# Reading an antibody interface with CutA, mutation by mutation

The target is the divalent-cation tolerance protein CutA from Sphingomonadales: MKAEGPALIWCPFGEEESAAETARALLAEGLVACANIMPEMRSLYIWNGESGEARECGVLFKTDAALLDKAVARLSALPPYDEPAIIGWKADASAPGTAAWLGDLAENHG

The starting binder is an antibody Fv with VH and VL chains: VH: QVQLVQSGAEVKKPGASVKVSCKAFGYTFTMYRMHWVRQAPGQGLEWVGWINPKKGTTNYAQKFQGRVTMTRDTSISTAYMELSRLRSDDTAVYYCARRHPFPRALDIWGQGTMVTVSS VL: DIQMTQSPSSVSASVGDRVTIACRASESIYYSLNWYQQRPGKAPQLLIYAADYLKSGVPSRFSGSGSGTDFTLTINSLQPEDFATYYCQQEVYGIVTFGGGTKLEIK

Computed backbone of the complex, before any changes:
């Protein structure tokens, strides 16, 4: 694919083991180049009209914008399935080496 | 009122199949996973599997792989669990339980459905 | 699959006592541990999630602690309605396991 610049994906998980297994799958499929795992975060939420608090694990994935939609779709389809808050976005700026690295991912992907 | 209402008790012979229903009331059915958990008389809780009612995707405990099928009908907010090739040690109360996606815990349980398998 | 071991399997105690129930995971589950109460003839009910978060409406005499592999449910000032069986439960990678249960009998 032709590189389109860096992109990021945020995804919460219930715990680190699920995050790590999902991250390994996306890395093996060439959809992301990196996953930064934050093993514990405090989440405050409103869900179905009710407020609450939970303990979650967060992952920040790095990819190229050319792969962004495919990576988000794949992430939604992998175990543990249906994590509710997958958000992807394109970066407005990056270090040139980072952009080249992520661009290589896209150009080497089909 | 948020609640899960299950179908009535079943008596089956070995080798038969059973399909238990679980109807959701008072909440958006597709916003929560539905789990199935069973309890043999005098025994502990045993997880059977779950279904994502929005996507229809499932995950089953290894012990039940190949014998259980979980489905749903989103138009009537109802989840189903079908267990085939029944044997006497499948005799149990079968619960449906809603899983809240943020606590990631089973916060609402159905009343249970007794399934008796006898020869 | 992760194995969950509860101890003791049963305990007898008096009203007003402090009771502790242990749950051990065969590998680290961090804080992903829930506790349920099941009264005789009833469906289980969620008490505690994420090791130490008390579900809304649960009396403050219940508390949870632990992380990693070792977890504890504590009931302070035991009441007659606390006669029940208690289960721990984990979910990692979409797979759920329950502990064997602890039956609490009130003297």
């Amino acid at each position: 694919m032709k590189a389109e610049g860096p992109a990021l994906i945020w995804c919460p998980f219930g715990e680190e083991e699920s995050a790590a297994e999902t991250a390994r799958a996306l890395l093996a499929e060439g959809l992301v180049a990196c996953a930064n795992i934050m093993p514990e975060m405090r989440s405050l939420y409103i869900w179905n009209g009710e407020s609450g608090e939970a303990r979650e694990c967060g992952v920040l994935f790095k990819t190229d914008a050319a792969l962004l939609d495919k990576a988000v779709a794949r992430l939604s389809a992998l175990p543990p399935y249906d994590e509710p808050a997958i958000i992807g976005w394109k970066a407005d700026a990056s270090a040139p080496g980072t952009a080249a690295w992520l661009g290589d991912l896209a150009e080497n992907h089909g | 009122q948020v609640q899960l209402v299950q179908s009535g008790a079943e008596v089956k012979k070995p080798g038969a199949s059973v399909k238990v229903s679980c109807k959701a009331f008072g909440y958006t059915f597709t916003m929560y996973r539905m789990h199935w958990v069973r309890q043999a008389p005098g025994q502990g809780l045993e997880w059977v599997g779950w279904i994502n009612p929005k996507k229809g995707t499932t995950n089953y405990a290894q012990k039940f792989q190949g014998r259980v099928t979980m489905t749903r009908d989103t138009s009537i907010s109802t989840a189903y669990m079908e267990l085939s090739r029944l044997r006497s040690d499948d005799t149990a109360v079968y619960y449906c339980a809603r899983r809240h996606p943020f606590p990631r815990a089973l916060d609402i349980w159905g009343q249970g459905t007794m399934v008796t398998v006898s020869s | 699959d992760i194995q969950m071991t509860q101890s003791p399997s049963s305990v007898s105690a008096s009203v007003g006592d402090r009771v502790t129930i242990a749950c051990r995971a065969s590998e680290s589950i961090y804080y992903s541990l829930n506790w349920y109460q099941q009264r005789p003839g009833k469906a289980p009910q969620l008490l505690i999630y994420a090791a130490d978060y008390l579900k809304s409406g649960v009396p403050s005499r219940f508390s949870g602690s632990g992380s990693g592999t070792d977890f504890t449910l504590t009931i302070n000032s035991l009441q007659p309605e606390d006669f029940a069986t208690y289960y721990c439960q984990q979910e990692v990678y979409g797979i759920v396991t329950f502990g064997g249960g602890t039956k609490l009998e009130i003297k």

The site on CutA combines an acidic stretch at E15, E16 and E17, the strand aromatics Y45 and W47, a charged strand from E53 to C57, and a loop from L78 to E83. Numbering runs sequentially along each chain. Nothing here is measured: all structures and binding outcomes are computational predictions.

Each design is compared with the reference, the best design so far, which is initially the starting Fv.

## VL G94R

Could VL G94R boost affinity for CutA? No, it is predicted to reduce binding. The glycine only grazes target P80, and the arginine variant cannot be placed reliably. A long, charged side chain may not fit beside this loop.

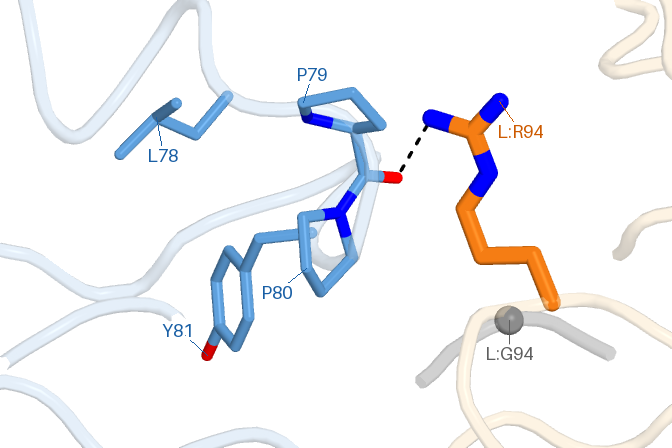
VL G94R is shown with the old residue in gray, the new one in orange and target L78 to Y81 in blue. These views use one predicted model apiece and draw its polar contacts as dashes; the text counts only contacts that most of the models share.

## VH H100Y

Does VH H100Y weaken or strengthen the binder's grip? It weakens the predicted grip greatly. The histidine rests against target Y45 and W47, whereas tyrosine yields no dependable bound model. Its larger ring may crowd those aromatics.

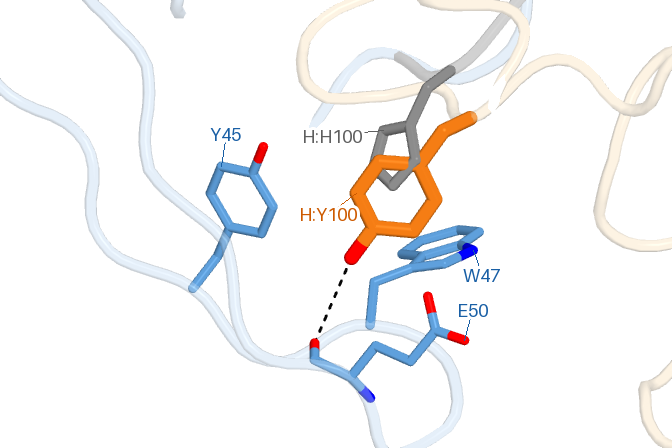
VH H100Y appears beside target Y45, W47 and E50.

## VH K55L with VL Y31E and Y93H

Does combining VH K55L, VL Y31E and VL Y93H outperform the reference? No, it is predicted to underperform badly. In the reference, VH K55 hydrogen-bonds to the target S76 backbone, VL Y31 lies against target E40 and R55, and VL Y93 meets target S18, E21 and P79. The new contacts are uncertain, and no single mutation can take the blame.

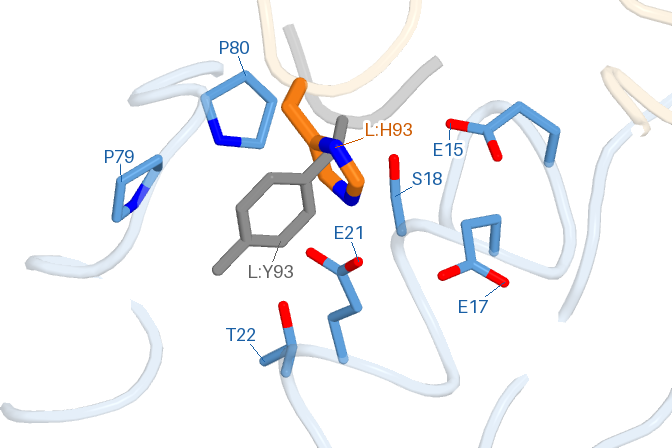
VL Y93H is shown with target residues including S18, E21 and P79.

## VH H100V

If VH H100V were built, would it beat the reference? Probably not; it is expected to fall far short, and its binding position is unclear. Since both valine and tyrosine lose, histidine's compact, flat, polar ring seems particularly suited to target Y45 and W47.

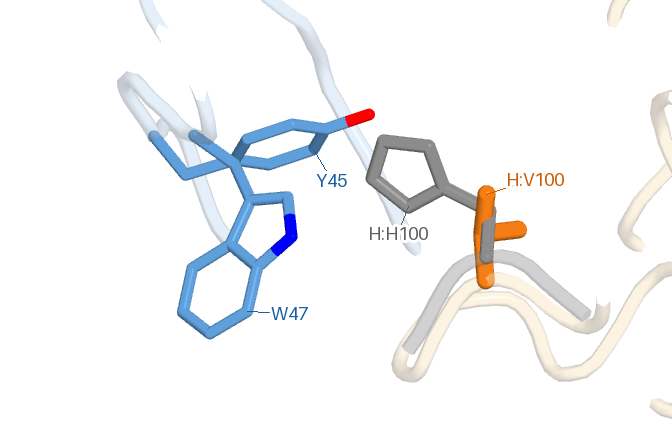
VH H100V is laid onto the reference pose beside target Y45 and W47.

## VL Y31L

Could VL Y31L boost binding? No, predicted binding drops sharply. Tyrosine lies against target E40 and R55, while the leucine variant has no trustworthy placement. An aromatic ring with a polar tip plausibly suits these charged neighbours better than a branched hydrocarbon.

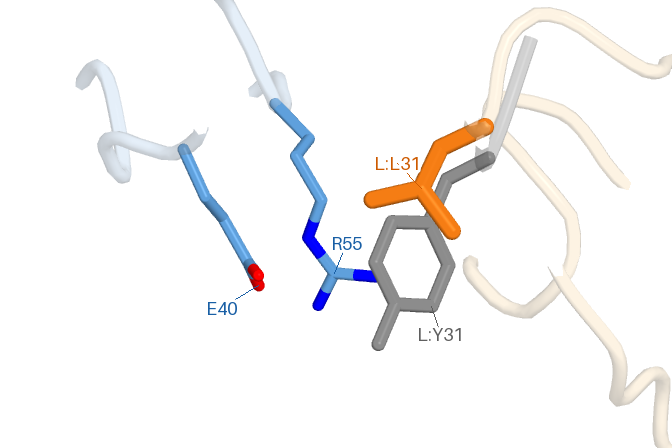
VL Y31L appears with target E40 and R55.

## VH R104K

Does VH R104K loosen or tighten the grip? It loosens the computed grip considerably. Arginine contacts target G14 and forms a salt bridge with E56; lysine's contacts cannot be established. Charge alone appears insufficient, perhaps because arginine's flat tip offers more packing surface and hydrogen bonds.

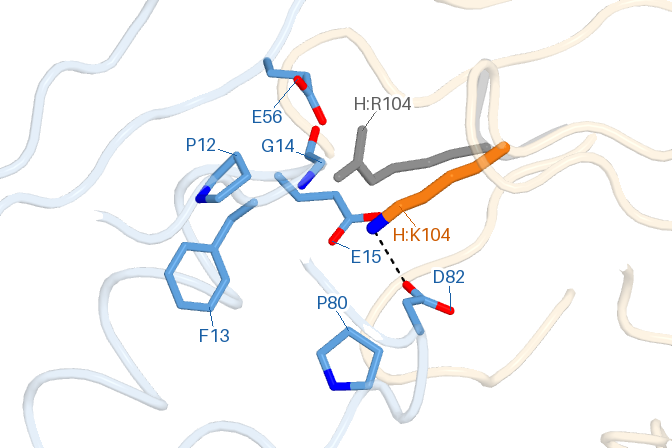
VH R104K is shown among target residues including G14, E15 and E56.

## VH W50V

Is it fair to say VH W50V outperforms the reference? No, it underperforms in the prediction. Tryptophan leans on target P80 and Y81. Valine may be too short to reach that loop, although the variant's model is too uncertain to confirm this.

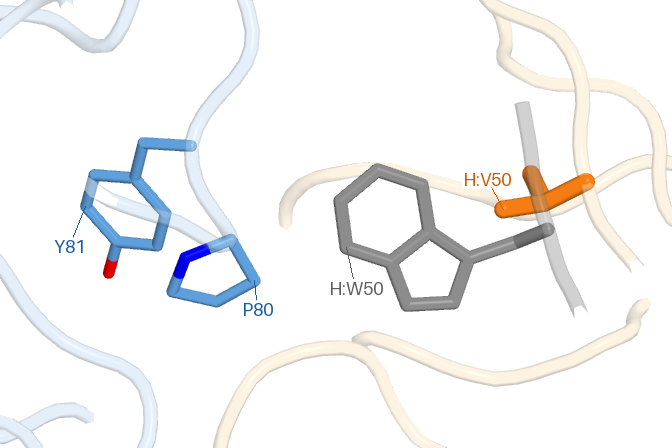
VH W50V appears beside target P80 and Y81.

## VH P101N

Would a VH P101N variant beat the reference? Probably not; its predicted binding is far poorer. Proline sits against target W47, and asparagine gives no reliable complex. The mutation may sacrifice both a nonpolar contact and stiffness in CDR-H3.

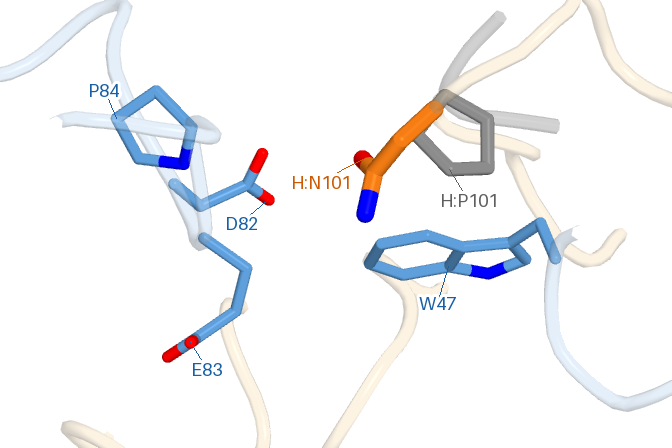
VH P101N is shown with target W47, D82, E83 and P84.

## VH Y27K and F102H with VL Y93V

Could VH Y27K, VH F102H and VL Y93V together raise affinity? No, they are predicted to lower it greatly. In the reference, VH Y27 brushes target N48, VH F102 meets target Y45 and W47, and VL Y93 lies along target S18, E21 and P79. With these rings replaced at once and no dependable structure, their effects cannot be separated.

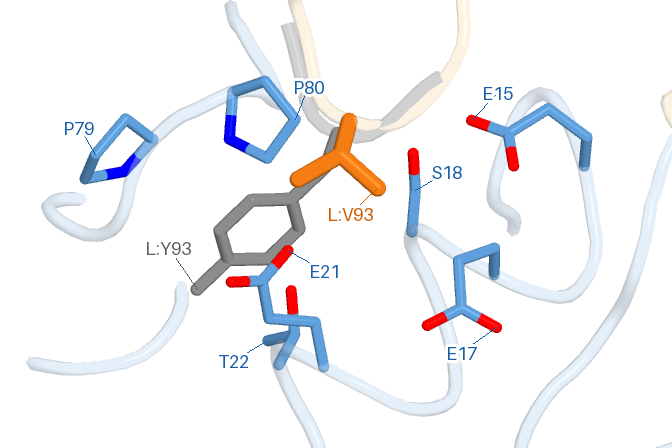
VL Y93V appears with target residues including S18, E21 and P79.

## VL Y30G

Does VL Y30G weaken or strengthen the grip? It strengthens the predicted grip and becomes the reference. Tyrosine rests on target E16, while glycine only skims E17. VL Y93 also shifts from target P79 to P80, and VL V92 loses contact with target E17. These contacts do not explain the gain; removing bulk may let CDR-L1 settle more comfortably.

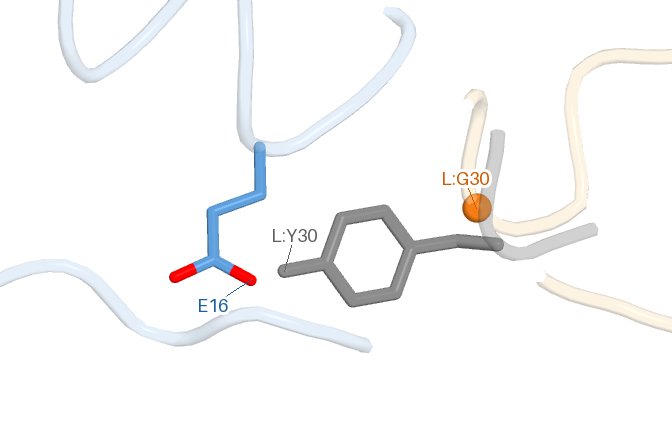
VL Y30G is shown beside target E16.

## VH R99L

Does VH R99L outperform this reference? No, its computed binding is far worse. The arginine has no persistent target contact here, and the variant cannot be positioned reliably, so contacts offer no explanation. Arginine might support CDR-H3 or complement the nearby acidic target residues D82 and E83.

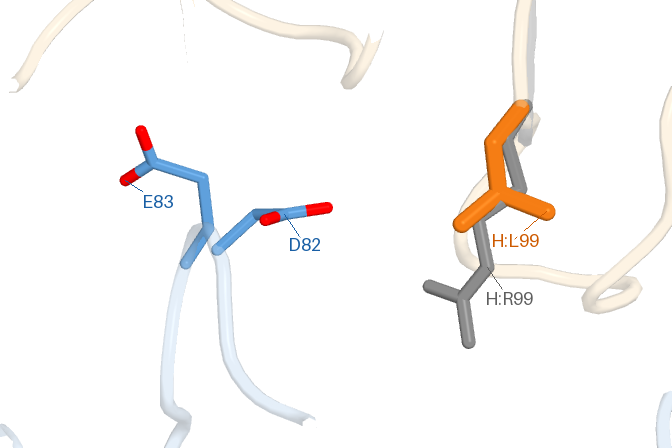
VH R99L appears with target D82 and E83.

## VH W50I with VL A50L and Y53H

Would a design carrying VH W50I, VL A50L and VL Y53H beat the reference? Probably not; it is expected to trail by a wide margin. VH W50 now only grazes target D82, the VL A50 backbone hydrogen-bonds to target R55, and VL Y53 covers target E53 to R55. Disturbing that strand contact could be costly, but the new arrangement is uncertain and no mutation is isolated.

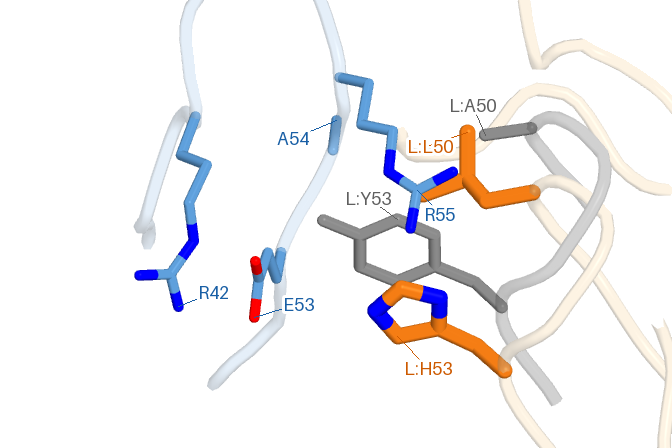
VL Y53H and A50L are shown with target R42, E53, A54 and R55.

## VH R33L, W50M and K54I

Could VH R33L, W50M and K54I boost binding? Yes, they are predicted to, and all three join VL Y30G in the reference. VH L33 presses against target D82, where arginine only brushed P80 and D82. VH position 50 trades a faint contact with target D82 for one with Y81, while VH position 54 has no steady contact before or after.

Elsewhere, VH R99 gains a salt bridge to target D82, VH N59 meets target Y81, and VH F102 reaches target E56. The VH N52 hydrogen bond to target D82 and the VL Y93 contact with target P80 disappear. Removing one arginine may let another engage D82, but the credit belongs to the group.

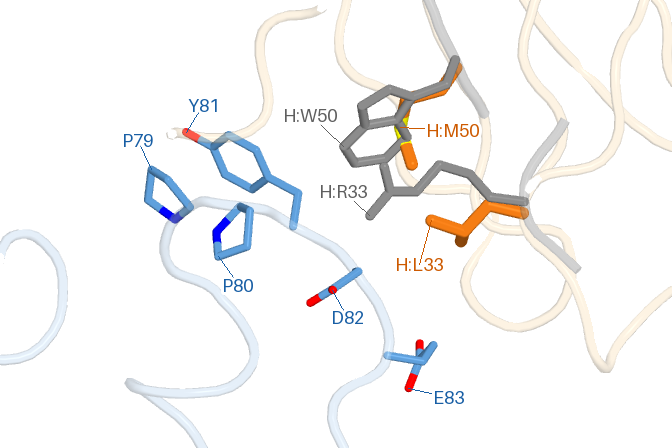
VH R33L and W50M appear beside target P79 to E83.

## VL G30S

Does VL G30S loosen or tighten the grip? It tightens the modelled grip and is carried forward. In the current reference, glycine's backbone hydrogen-bonds to target E17. Serine keeps that bond and adds one through its side chain, while VL Y31 gains a bond to the target G14 backbone. A small hydroxyl donor seems to suit the glutamate without bringing back tyrosine's bulk.

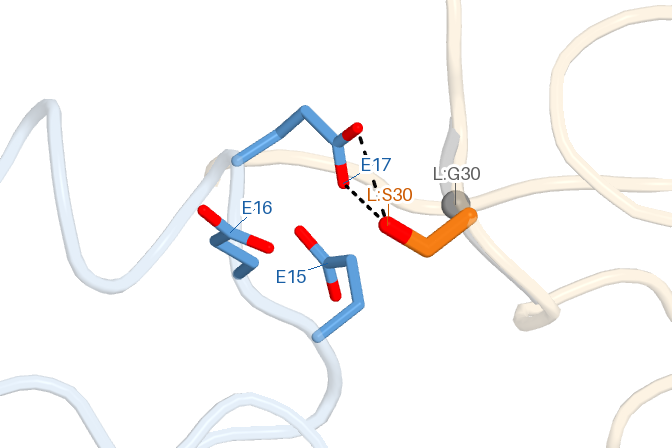
VL G30S is shown with target E15, E16 and E17.

## VL Y31D

Is it fair to say VL Y31D outperforms the reference? No, it is predicted to underperform. Tyrosine now hydrogen-bonds to the backbone of target G14, P39, E56 and C57, besides lying against E40 and R55. Aspartate forms a salt bridge with R55 but gives up those bonds and brings like charge near E40. That cost apparently outweighs both the bridge and new VH contacts with target Y45 and N48.

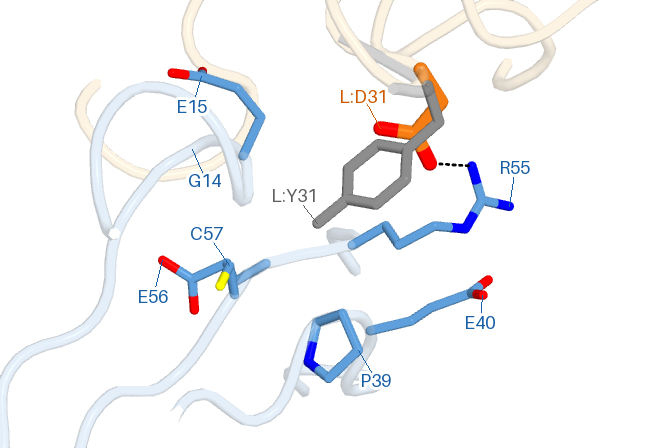
VL Y31D appears among target residues including G14, E40 and R55.

## VL Y53F

If VL Y53F were built, would it beat the reference? Probably not; they are predicted to be about even, so tyrosine stays. Phenylalanine keeps the contacts with target E53 and R55 while losing A54, suggesting that the hydroxyl contributes little.

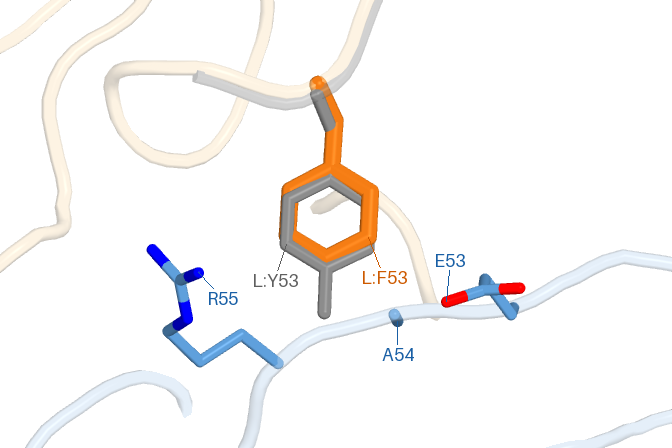
VL Y53F is shown beside target E53, A54 and R55.

## VL S32Y

Could VL S32Y boost affinity? No, it is expected to reduce it. Serine touches target E15, and tyrosine reaches G14 as well. However, the hydrogen bonds from VL S30 to target E17 and from VL Y31 to target G14 are lost, so the larger ring may displace its neighbours.

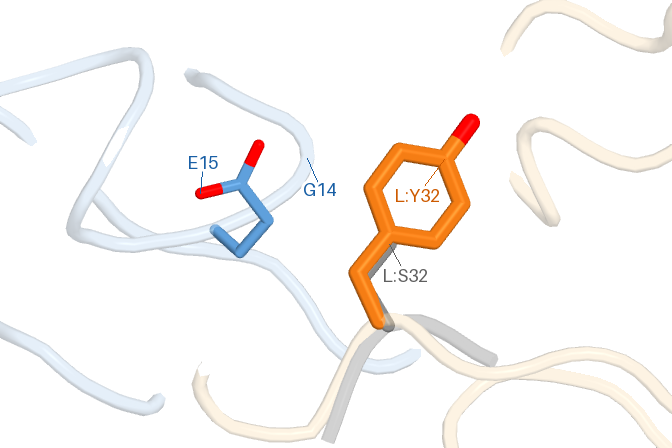
VL S32Y appears with target G14 and E15.

## What CutA wants from a binder

The best design overall carries VH R33L, W50M and K54I with VL Y30S, and is predicted to bind far better than the start, through a confidently modelled interface.

Its sequence is: VH: QVQLVQSGAEVKKPGASVKVSCKAFGYTFTMYLMHWVRQAPGQGLEWVGMINPIKGTTNYAQKFQGRVTMTRDTSISTAYMELSRLRSDDTAVYYCARRHPFPRALDIWGQGTMVTVSS VL: DIQMTQSPSSVSASVGDRVTIACRASESISYSLNWYQQRPGKAPQLLIYAADYLKSGVPSRFSGSGSGTDFTLTINSLQPEDFATYYCQQEVYGIVTFGGGTKLEIK

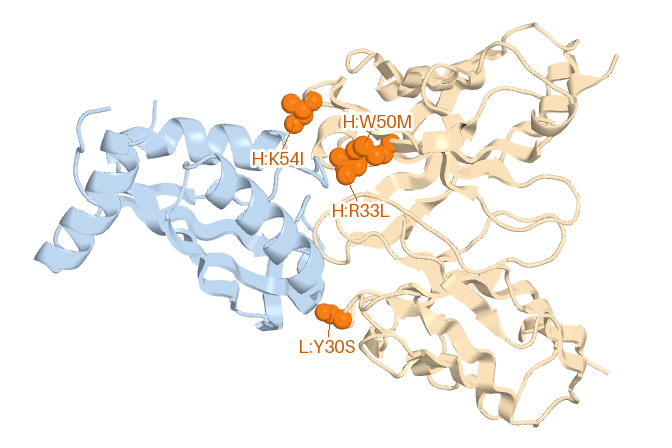
The whole complex shows CutA in pale blue and the binder in pale orange, with side chains that differ from the start as orange spheres.

In VH, the predictions favor the rings of H100, P101 and F102 against the target's Y45 and W47 patch, flanked by arginines: R99 for target D82 and R104 for target E56. Beside target Y81 and D82, they favor nonpolar VH L33 and M50, tested only as a set with I54.

In VL, they favor a small hydrogen-bond donor at 30 for target E17, tyrosine at 31 for the target backbone, and a small residue at 32. Either tyrosine or phenylalanine serves at 53. VL Y93 lies along the target helix at S18 to T22, although its contribution is never isolated.

The predictions disfavor bulk at VL 30, 32 and 94, an acid beside target E40, and the tested substitutions in CDR-H3, even lysine for arginine. On this surface, a new contact seems worth little if it costs the hydrogen bonds around it.